The target is an antibiotic biosynthesis monooxygenase from Streptomyces.

Target sequence: MSIQPIPAFEPPYVMAVFSNVRTADDSGYPDTLARMKEIVQGNPGYLGYESARTPDGLGITVAYFRDHESLTAWREDLEHQAAMKQGRNDWYESYTLHVATVERSHGFVRNG
Starting binder, a 91-residue helical minibinder: SMAGKSEEELERELRKVDGELDELLANKKLVKENPELFEELFMAVMQAESMLNVLESSKSPKDREIAKKNMAVYVEQAREVVKELQERAAQ

In silico complex, binder last:
Amino acid sequence: MSIQPIPAFEPPYVMAVFSNVRTADDSGYPDTLARMKEIVQGNPGYLGYESARTPDGLGITVAYFRDHESLTAWREDLEHQAAMKQGRNDWYESYTLHVATVERSHGFVRNG
Amino acid sequence: SMAGKSEEELERELRKVDGELDELLANKKLVKENPELFEELFMAVMQAESMLNVLESSKSPKDREIAKKNMAVYVEQAREVVKELQERAAQ
């Protein structure tokens, strides 16, 4: 089975949409992924994420969580990492974060 | 394929590939030379973890069935990328 979108799990659950424009310097990205993995593995309310980046540098991550508590924990870890890097090596020119409740979901998988 | 595996077998395989990812990360040259493969591996492991979270907490038979199917895909993807990185590390 090929790559699939995050399943349309039975609502309700919550989501965060993180849109960002990265700075030109993205050194240390693999270490960042390792830290994100640790944050996700420590969060039993994490239900998945999807991420994409345009050639012009706009990144969009959608992350799904069982409840607001789990989403808040993830957000606080992300903000803590940004604060630790604020004075020397900021990753983003700009970003936004939107938090929402998923009230309805629907999915389709061809041949299955 | 991994699709026929039990939930317990999938979790065991996930822990194995996660441990192999940790070992591969210690090879800084390999990481620097293969950023896209490491990103793919991290993604597969994190997605498999999310499917396991659903299996451990959800009472929805439909959600559990979907999560198990997706977990099998992500674990298999992770296994394939680990094998590729291990081969490159041996060169």

Every structure and every outcome below is computed; the changes in binding are predictions, and none has been measured.

The first trial makes three edits to the starting binder: p.Val31Phe in helix 2, with p.Ser50Tyr and p.Met51Ala in helix 3. Predicted binding is strongly reduced, and the starting binder remains the current lead. Before the edits, the binder's Val31 lies against the target's Pro30, Ser50 touches Tyr46 and Leu47 and hydrogen-bonds to the backbone of Leu47, and Met51 sits against Pro7 and Phe9. The edited binder cannot be placed on the target with any confidence, so its new contacts cannot be read. A bulky tyrosine in place of a small serine, next to a methionine cut down to alanine, may upset the fit, but the trial does not separate the three edits.

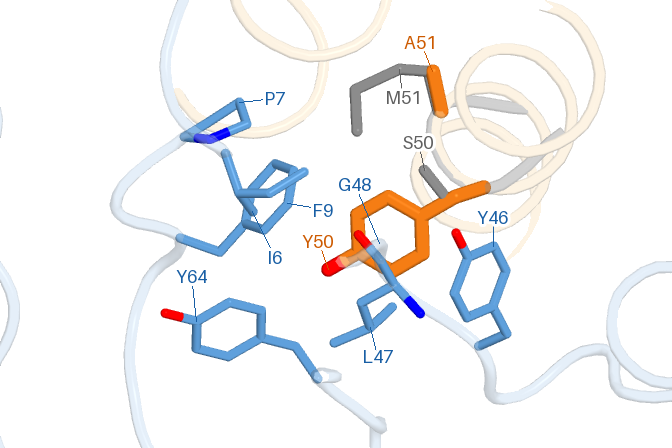
The edits p.Ser50Tyr and p.Met51Ala laid onto the earlier design's pose, near the target's Tyr46, Leu47, Pro7 and Phe9, with the old side chains in gray, the new ones in orange and the target's residues in blue. These views use one predicted model apiece and draw its polar contacts as dashes; the text goes by what most predictions agree on, which may be fewer bonds.

The second trial pairs p.Val31Phe in helix 2 with p.Glu49Ile in helix 3. Predicted binding is improved, and both edits carry forward into the current lead. Phe31 now reaches the target's Tyr29 and Leu33 as well as Pro30, while Ile49 touches Val40 in addition to Gln41, which Glu49 already met. Elsewhere, the binder's Leu25 gains contact with Pro30 and Ala34, although Phe42 gives up Ala34 and Lys37. The larger nonpolar surface at both positions is a likely reason for the gain; how much each edit contributes is not resolved.

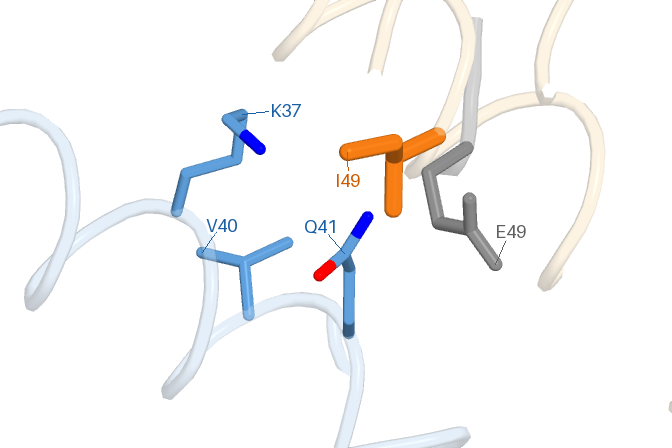
The edit p.Glu49Ile beside the target's Lys37, Val40 and Gln41.

The third trial combines p.Lys28Ile in helix 2 with p.Asn53Gln in helix 3. Predicted affinity is much lower, and the current lead stands. In the lead, the binder's Lys28 rests on the target's Pro30 and forms a salt bridge with Asp31; Ile28 holds no lasting contact with the target. Asn53 hydrogen-bonds to the backbone of Asn43 and Tyr46 and touches Pro44, whereas Gln53 keeps only the bond to Asn43. Isoleucine cannot replace lysine's charge, which probably contributes to the loss, but the change at position 53 may matter as much.

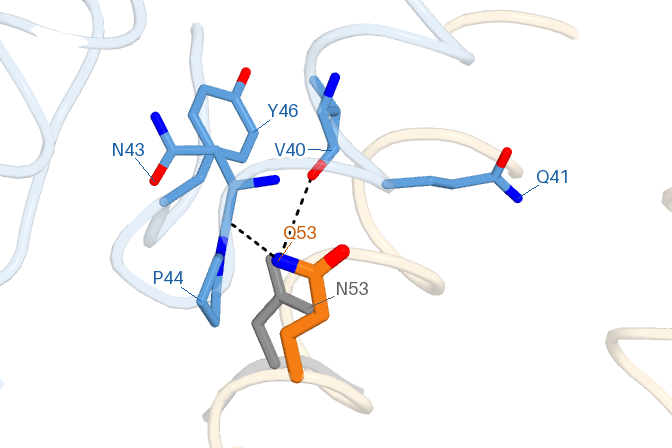
The edit p.Asn53Gln near the target's Asn43, Pro44 and Tyr46.

The fourth trial makes a single edit in helix 1, p.Asp18Glu. It is predicted to be severely damaging, and the current lead is unchanged. Asp18 pairs with the target's Lys37 in a salt bridge and hydrogen-bonds to Gln41. Glu18 carries the same negative charge, yet it keeps only a faint contact with Lys37. Nearby, the binder's Leu21 also loses Lys37, and Lys28 loses Pro30. Because the charge is preserved, the likelier problem is the extra length of glutamate, which seems not to fit here.

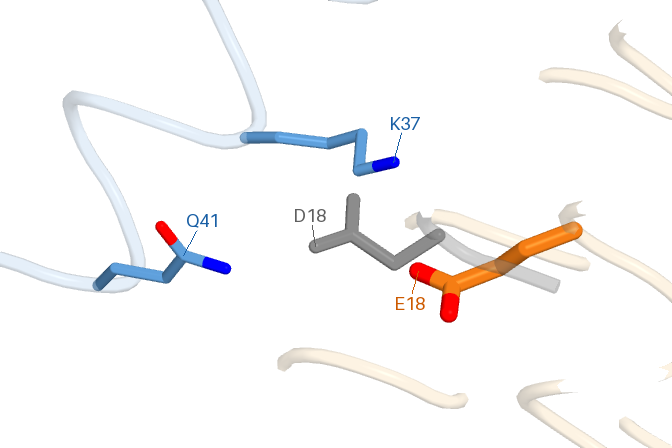
The edit p.Asp18Glu beside the target's Lys37 and Gln41.

The fifth trial brings together p.Asp22Pro in helix 1, p.Lys28Met in helix 2 and p.Phe42Trp in helix 3. Predicted binding falls sharply, and none of the edits is kept. Asp22 loses its salt bridge with the target's Lys37, and Pro22 makes no lasting contact in its place. Met28 still lies on Pro30 but cannot form the salt bridge that Lys28 makes with Asp31. Trp42, by contrast, spreads from Leu33 to Met36, Lys37 and Tyr49, so wider aromatic contact does not rescue the combination. Proline commonly disrupts helices, which makes p.Asp22Pro a plausible contributor, though not a proven one.

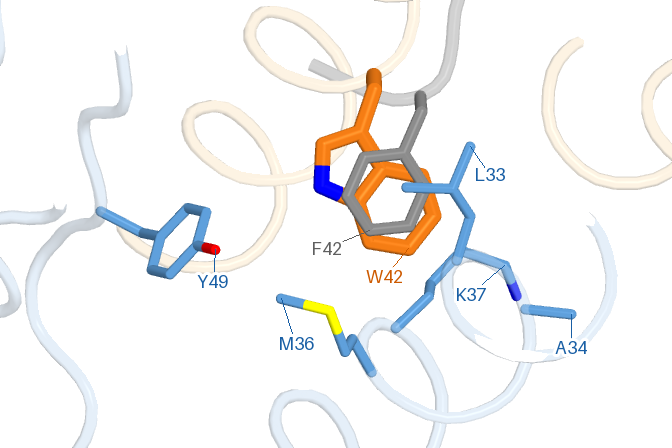
The edit p.Phe42Trp among the target's Leu33, Met36, Lys37 and Tyr49.

The sixth trial tests p.Asp18His in helix 1 together with p.Phe31Met in helix 2. Predicted affinity is again much lower, and the current lead keeps Asp18 and Phe31. His18 still touches the target's Lys37 and hydrogen-bonds to both Lys37 and Gln41, but the salt bridge of Asp18 is gone. Met31 retains only a slight contact with Pro30, where Phe31 also covers Tyr29 and Leu33. The binder's Leu25 and Lys28 lose Pro30 as well. These contacts do not fully explain so large a drop, and the trial cannot divide it between the two edits.

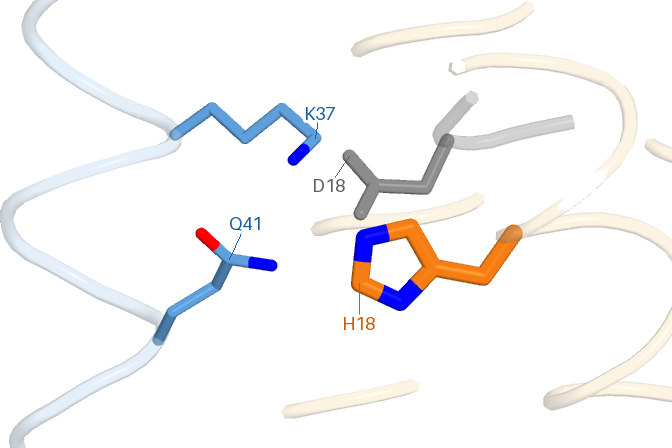
The edit p.Asp18His beside the target's Lys37 and Gln41.

The seventh trial joins p.Asp18Ser in helix 1 to p.Gln47Asn and p.Ile49Leu in helix 3. Predicted binding is improved, and all three edits enter the current lead. Ser18 gives up the salt bridge but hydrogen-bonds to the target's Lys37 through both its side chain and its backbone. Asn47 keeps the bond that Gln47 makes to the backbone of Tyr49 and adds contact with Ile6. Leu49 trades Val40 for Lys37 while holding Gln41. A short polar side chain at position 18 may suit the space better than a longer one, but the improvement belongs to the set, not to any one edit.

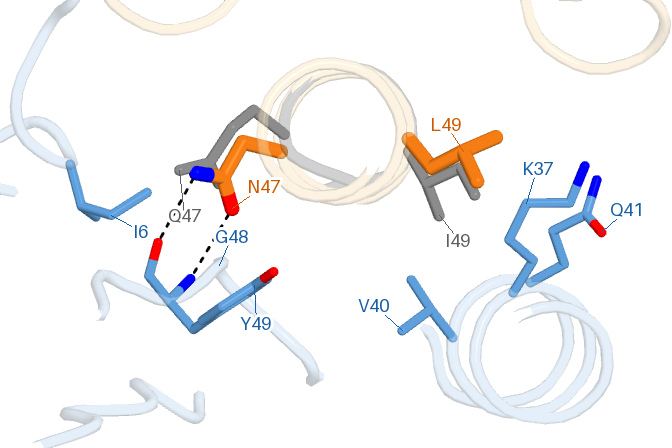
The edits p.Gln47Asn and p.Ile49Leu near the target's Ile6, Lys37, Gln41 and Tyr49.

The eighth trial changes p.Asn53Phe in helix 3, and p.Asp63Ser and p.Val73Leu in helix 4. Predicted binding is reduced, and the current lead is retained. Asn53 hydrogen-bonds to the backbone of the target's Val40, Asn43 and Tyr46; Phe53 replaces those bonds with nonpolar contact across Val40, Gln41, Pro44 and Tyr46. Asp63 bonds to the backbone of Glu10 and forms a salt bridge with Arg66, while Ser63 has no durable contact. Leu73 still rests on Gln4, as Val73 does. The lost polar interactions at positions 53 and 63 probably outweigh the added aromatic surface, with their separate shares unknown.

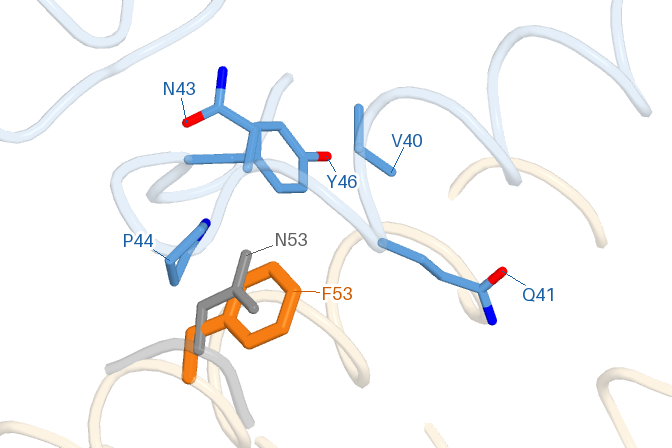
The edit p.Asn53Phe near the target's Val40, Gln41, Pro44 and Tyr46.

The ninth trial is one edit in helix 3, p.Ser57Leu. Predicted affinity is lower, so Ser57 stays in the current lead. Ser57 has only a glancing contact with the target's Pro44, and Leu57 makes that contact firmer. The cost appears one turn away: the binder's Asn53 loses its hydrogen bonds to the backbone of Asn43 and Tyr46. A new bond from the binder's Ser60 to Glu10 does not make up for this. Leucine's extra bulk may disturb the neighboring polar contacts.

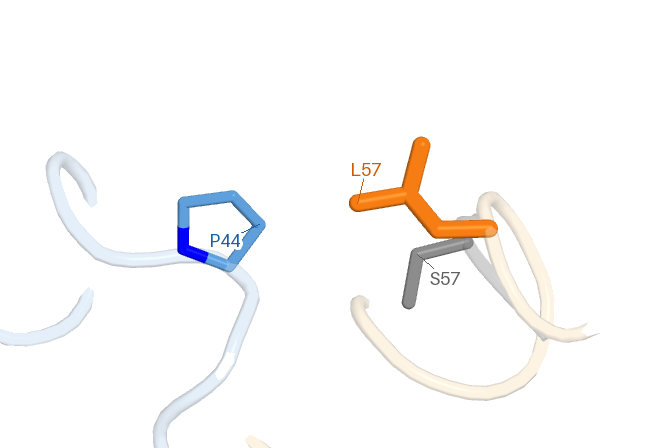
The edit p.Ser57Leu beside the target's Pro44.

The tenth trial places tyrosine at three positions: p.Met51Tyr in helix 3, and p.Asp63Tyr and p.Glu80Tyr in helix 4. The combination is predicted to be severely damaging, and the current lead does not change. Tyr51 still meets the target's Pro7 but loses Phe9. Tyr63 only grazes Ala8, Phe9 and Glu10, without the salt bridge to Arg66 or the bond to the backbone of Glu10 that Asp63 supplies. Glu80 has little contact to lose, just a light touch on Ser2, and Tyr80 has none. Losing the charge at position 63 is a reasonable part of the explanation, but the three edits are not separated.

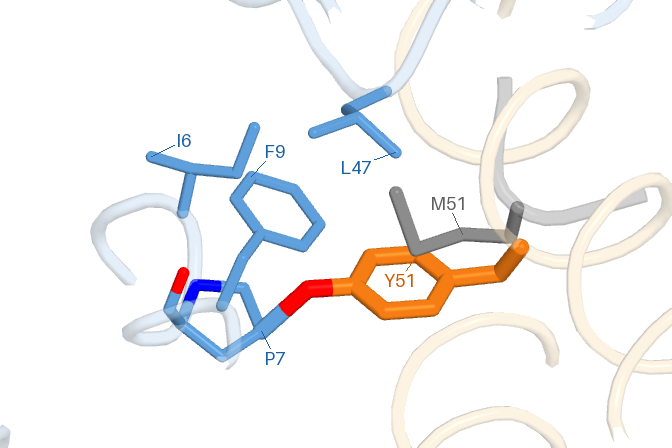
The edit p.Met51Tyr near the target's Pro7 and Phe9.

The eleventh trial makes the single edit p.Ser50Gly in helix 3. Predicted binding is improved, and Gly50 joins the current lead. Ser50 touches the target's Tyr46 and Leu47 and hydrogen-bonds to the backbone of Gly48; Gly50 keeps only faint contact with all three. Other parts of the binder gain: Leu25 meets Ala34, and Phe31 meets Tyr29 and Leu33. Some contacts also disappear, including those of Phe42 and Met46 with Met36. With no side chain beyond hydrogen, glycine may let the surrounding interface settle more favorably, even though the local contact is weaker.

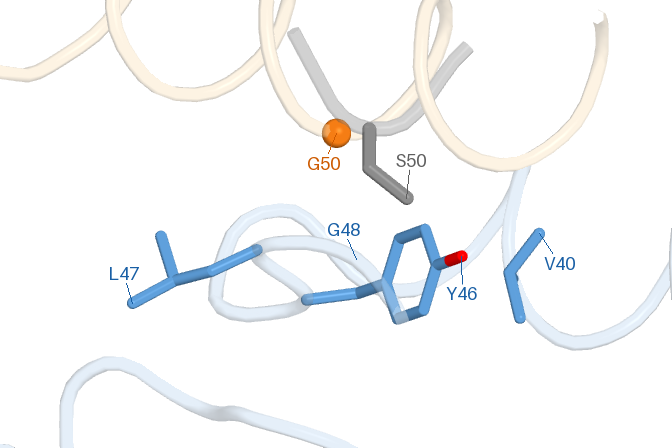
The edit p.Ser50Gly beside the target's Tyr46, Leu47 and Gly48.

The twelfth trial tests p.Asn47Val in helix 3. Predicted binding is essentially unchanged, and the current lead keeps Asn47. Val47 still lies against the target's Ile6 but cannot make the side-chain hydrogen bond that Asn47 forms with the backbone of Tyr49. The binder also loses a backbone bond from Ser18 to Lys37, and bonds from Asn70 to Gln4 and from Tyr74 to the backbone of Pro5. Valine's nonpolar match to Ile6 may offset some of this, but the contacts alone do not show why the prediction holds steady.

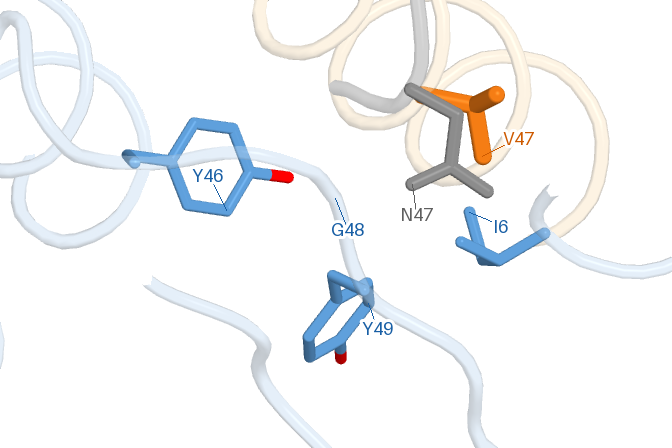
The edit p.Asn47Val near the target's Ile6 and Tyr49.

The thirteenth trial pairs p.Val45Glu in helix 3 with p.Gln77Met in helix 4. The pair is predicted to be tolerated, with no clear change in affinity, and neither edit is adopted. Position 45 has only marginal contact with the target's Lys37, and Glu45 does no more despite its opposite charge. Met77 settles on Ile3, where Gln77 only brushes Met1, Ser2 and Ile3. New hydrogen bonds from the binder's Ser18 to Gln41 and from Glu39 to Tyr29 are set against a lost bond from Asn70 to Gln4. These gains and losses may roughly cancel.

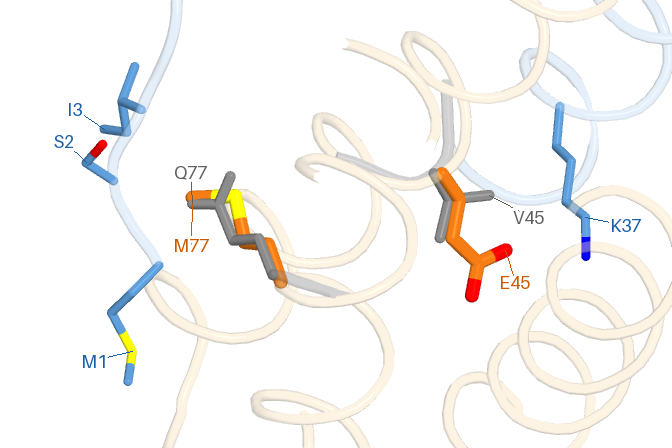
The edits p.Val45Glu and p.Gln77Met near the target's Lys37 and Ile3.

The fourteenth trial makes one edit in helix 2, p.Phe31Gln. Predicted affinity stays about the same, and the current lead keeps Phe31. Gln31 retains contact with the target's Pro30 but loses Tyr29 and Leu33, and the binder's Leu25 also leaves Pro30. This is a marked change from a nonpolar aromatic ring to a polar chain, so the result suggests that the wider contact of Phe31 adds little to the prediction in this setting.

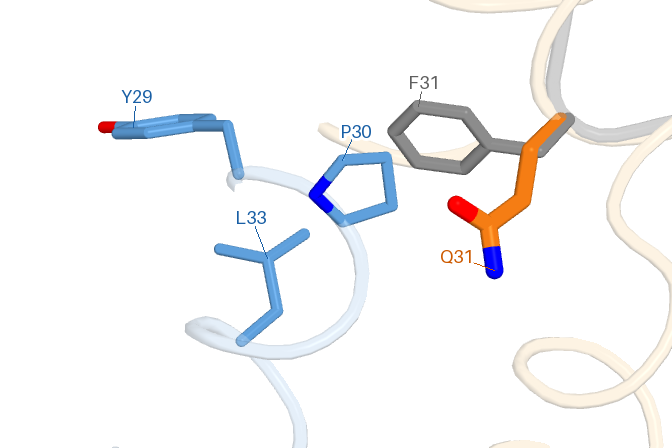
The edit p.Phe31Gln near the target's Tyr29, Pro30 and Leu33.

The fifteenth trial joins p.Met46Phe and p.Asn47Met, neighbors in helix 3. Predicted binding is reduced, and the current lead stands. Phe46 preserves the contacts of Met46 with the target's Lys37, Val40 and Tyr49, keeps the backbone hydrogen bond to Tyr46, and adds Met36. Met47 stays against Ile6 but loses the bond to the backbone of Tyr49. That loss is a weak explanation by itself, since p.Asn47Val gives it up too without a predicted penalty. The contacts leave the decline largely unexplained.

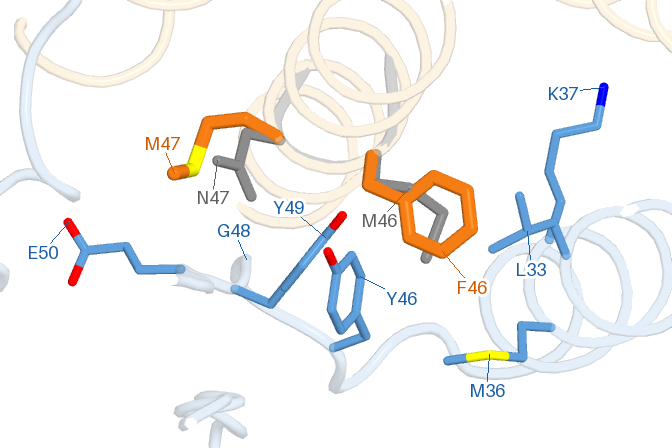
The edits p.Met46Phe and p.Asn47Met near the target's Met36, Lys37, Tyr49 and Ile6.

The sixteenth trial is p.Phe31Val in helix 2, which restores the starting residue at that position within the current lead. Predicted binding is unchanged, and Phe31 remains. Val31 touches the target's Pro30 but not Tyr29 or Leu33, and the binder's Leu49 loses Lys37. As with glutamine, the smaller contact carries no visible penalty. The earlier gain from p.Val31Phe with p.Glu49Ile therefore cannot be assigned to the phenylalanine.

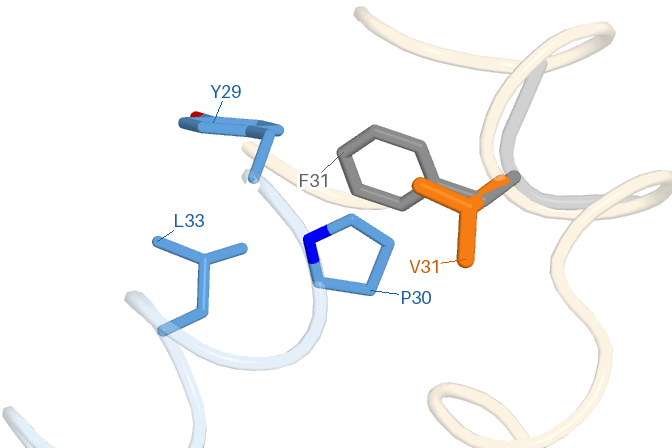
The edit p.Phe31Val near the target's Tyr29, Pro30 and Leu33.

The overall best is the design reached with p.Ser50Gly. Relative to the starting binder it carries p.Asp18Ser, p.Val31Phe, p.Gln47Asn, p.Glu49Leu and p.Ser50Gly, and its predicted binding is far better.

Final binder: SMAGKSEEELERELRKVSGELDELLANKKLFKENPELFEELFMAVMNALGMLNVLESSKSPKDREIAKKNMAVYVEQAREVVKELQERAAQ

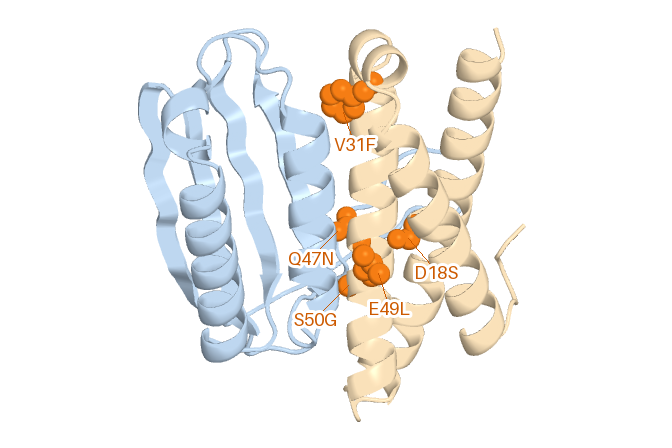
The whole final complex, with the target in pale blue, the binder in pale orange and the side chains that differ from the start as orange spheres.

The predictions favor a binder that combines nonpolar contact with well-placed polar groups. Against the target's Pro30, Leu33 and Ala34, the binder offers Leu25, Phe31 and Phe42; position 31 accepts phenylalanine, valine or glutamine alike. Near Lys37 and Gln41, position 18 appears to want a short polar side chain: glutamate alone is strongly disfavored, while serine appears only in an improved set. Asp22 adds a salt bridge to Lys37, and proline there is best avoided. Position 49 seems to suit isoleucine or leucine, though neither was tested alone.

Along helix 3, glycine is favored at position 50, and serine is favored over leucine at position 57. Asn53 supplies hydrogen bonds to the target's backbone at Asn43 and Tyr46; glutamine and phenylalanine there appear only in weaker combinations. Position 47 tolerates asparagine or valine against Ile6. Met51 meets Pro7 and Phe9, and its replacements also fare poorly, but always alongside other edits. In helix 4, Asp63 bonds to the backbone of Glu10, and losing its charge is a risk for the same qualified reason. Asn70 and Tyr74 contribute polar contacts around Gln4 and Pro5, but neither has been varied. The broader caution is that extra contact at one position does not ensure stronger predicted binding when it adds bulk or displaces polar interactions nearby.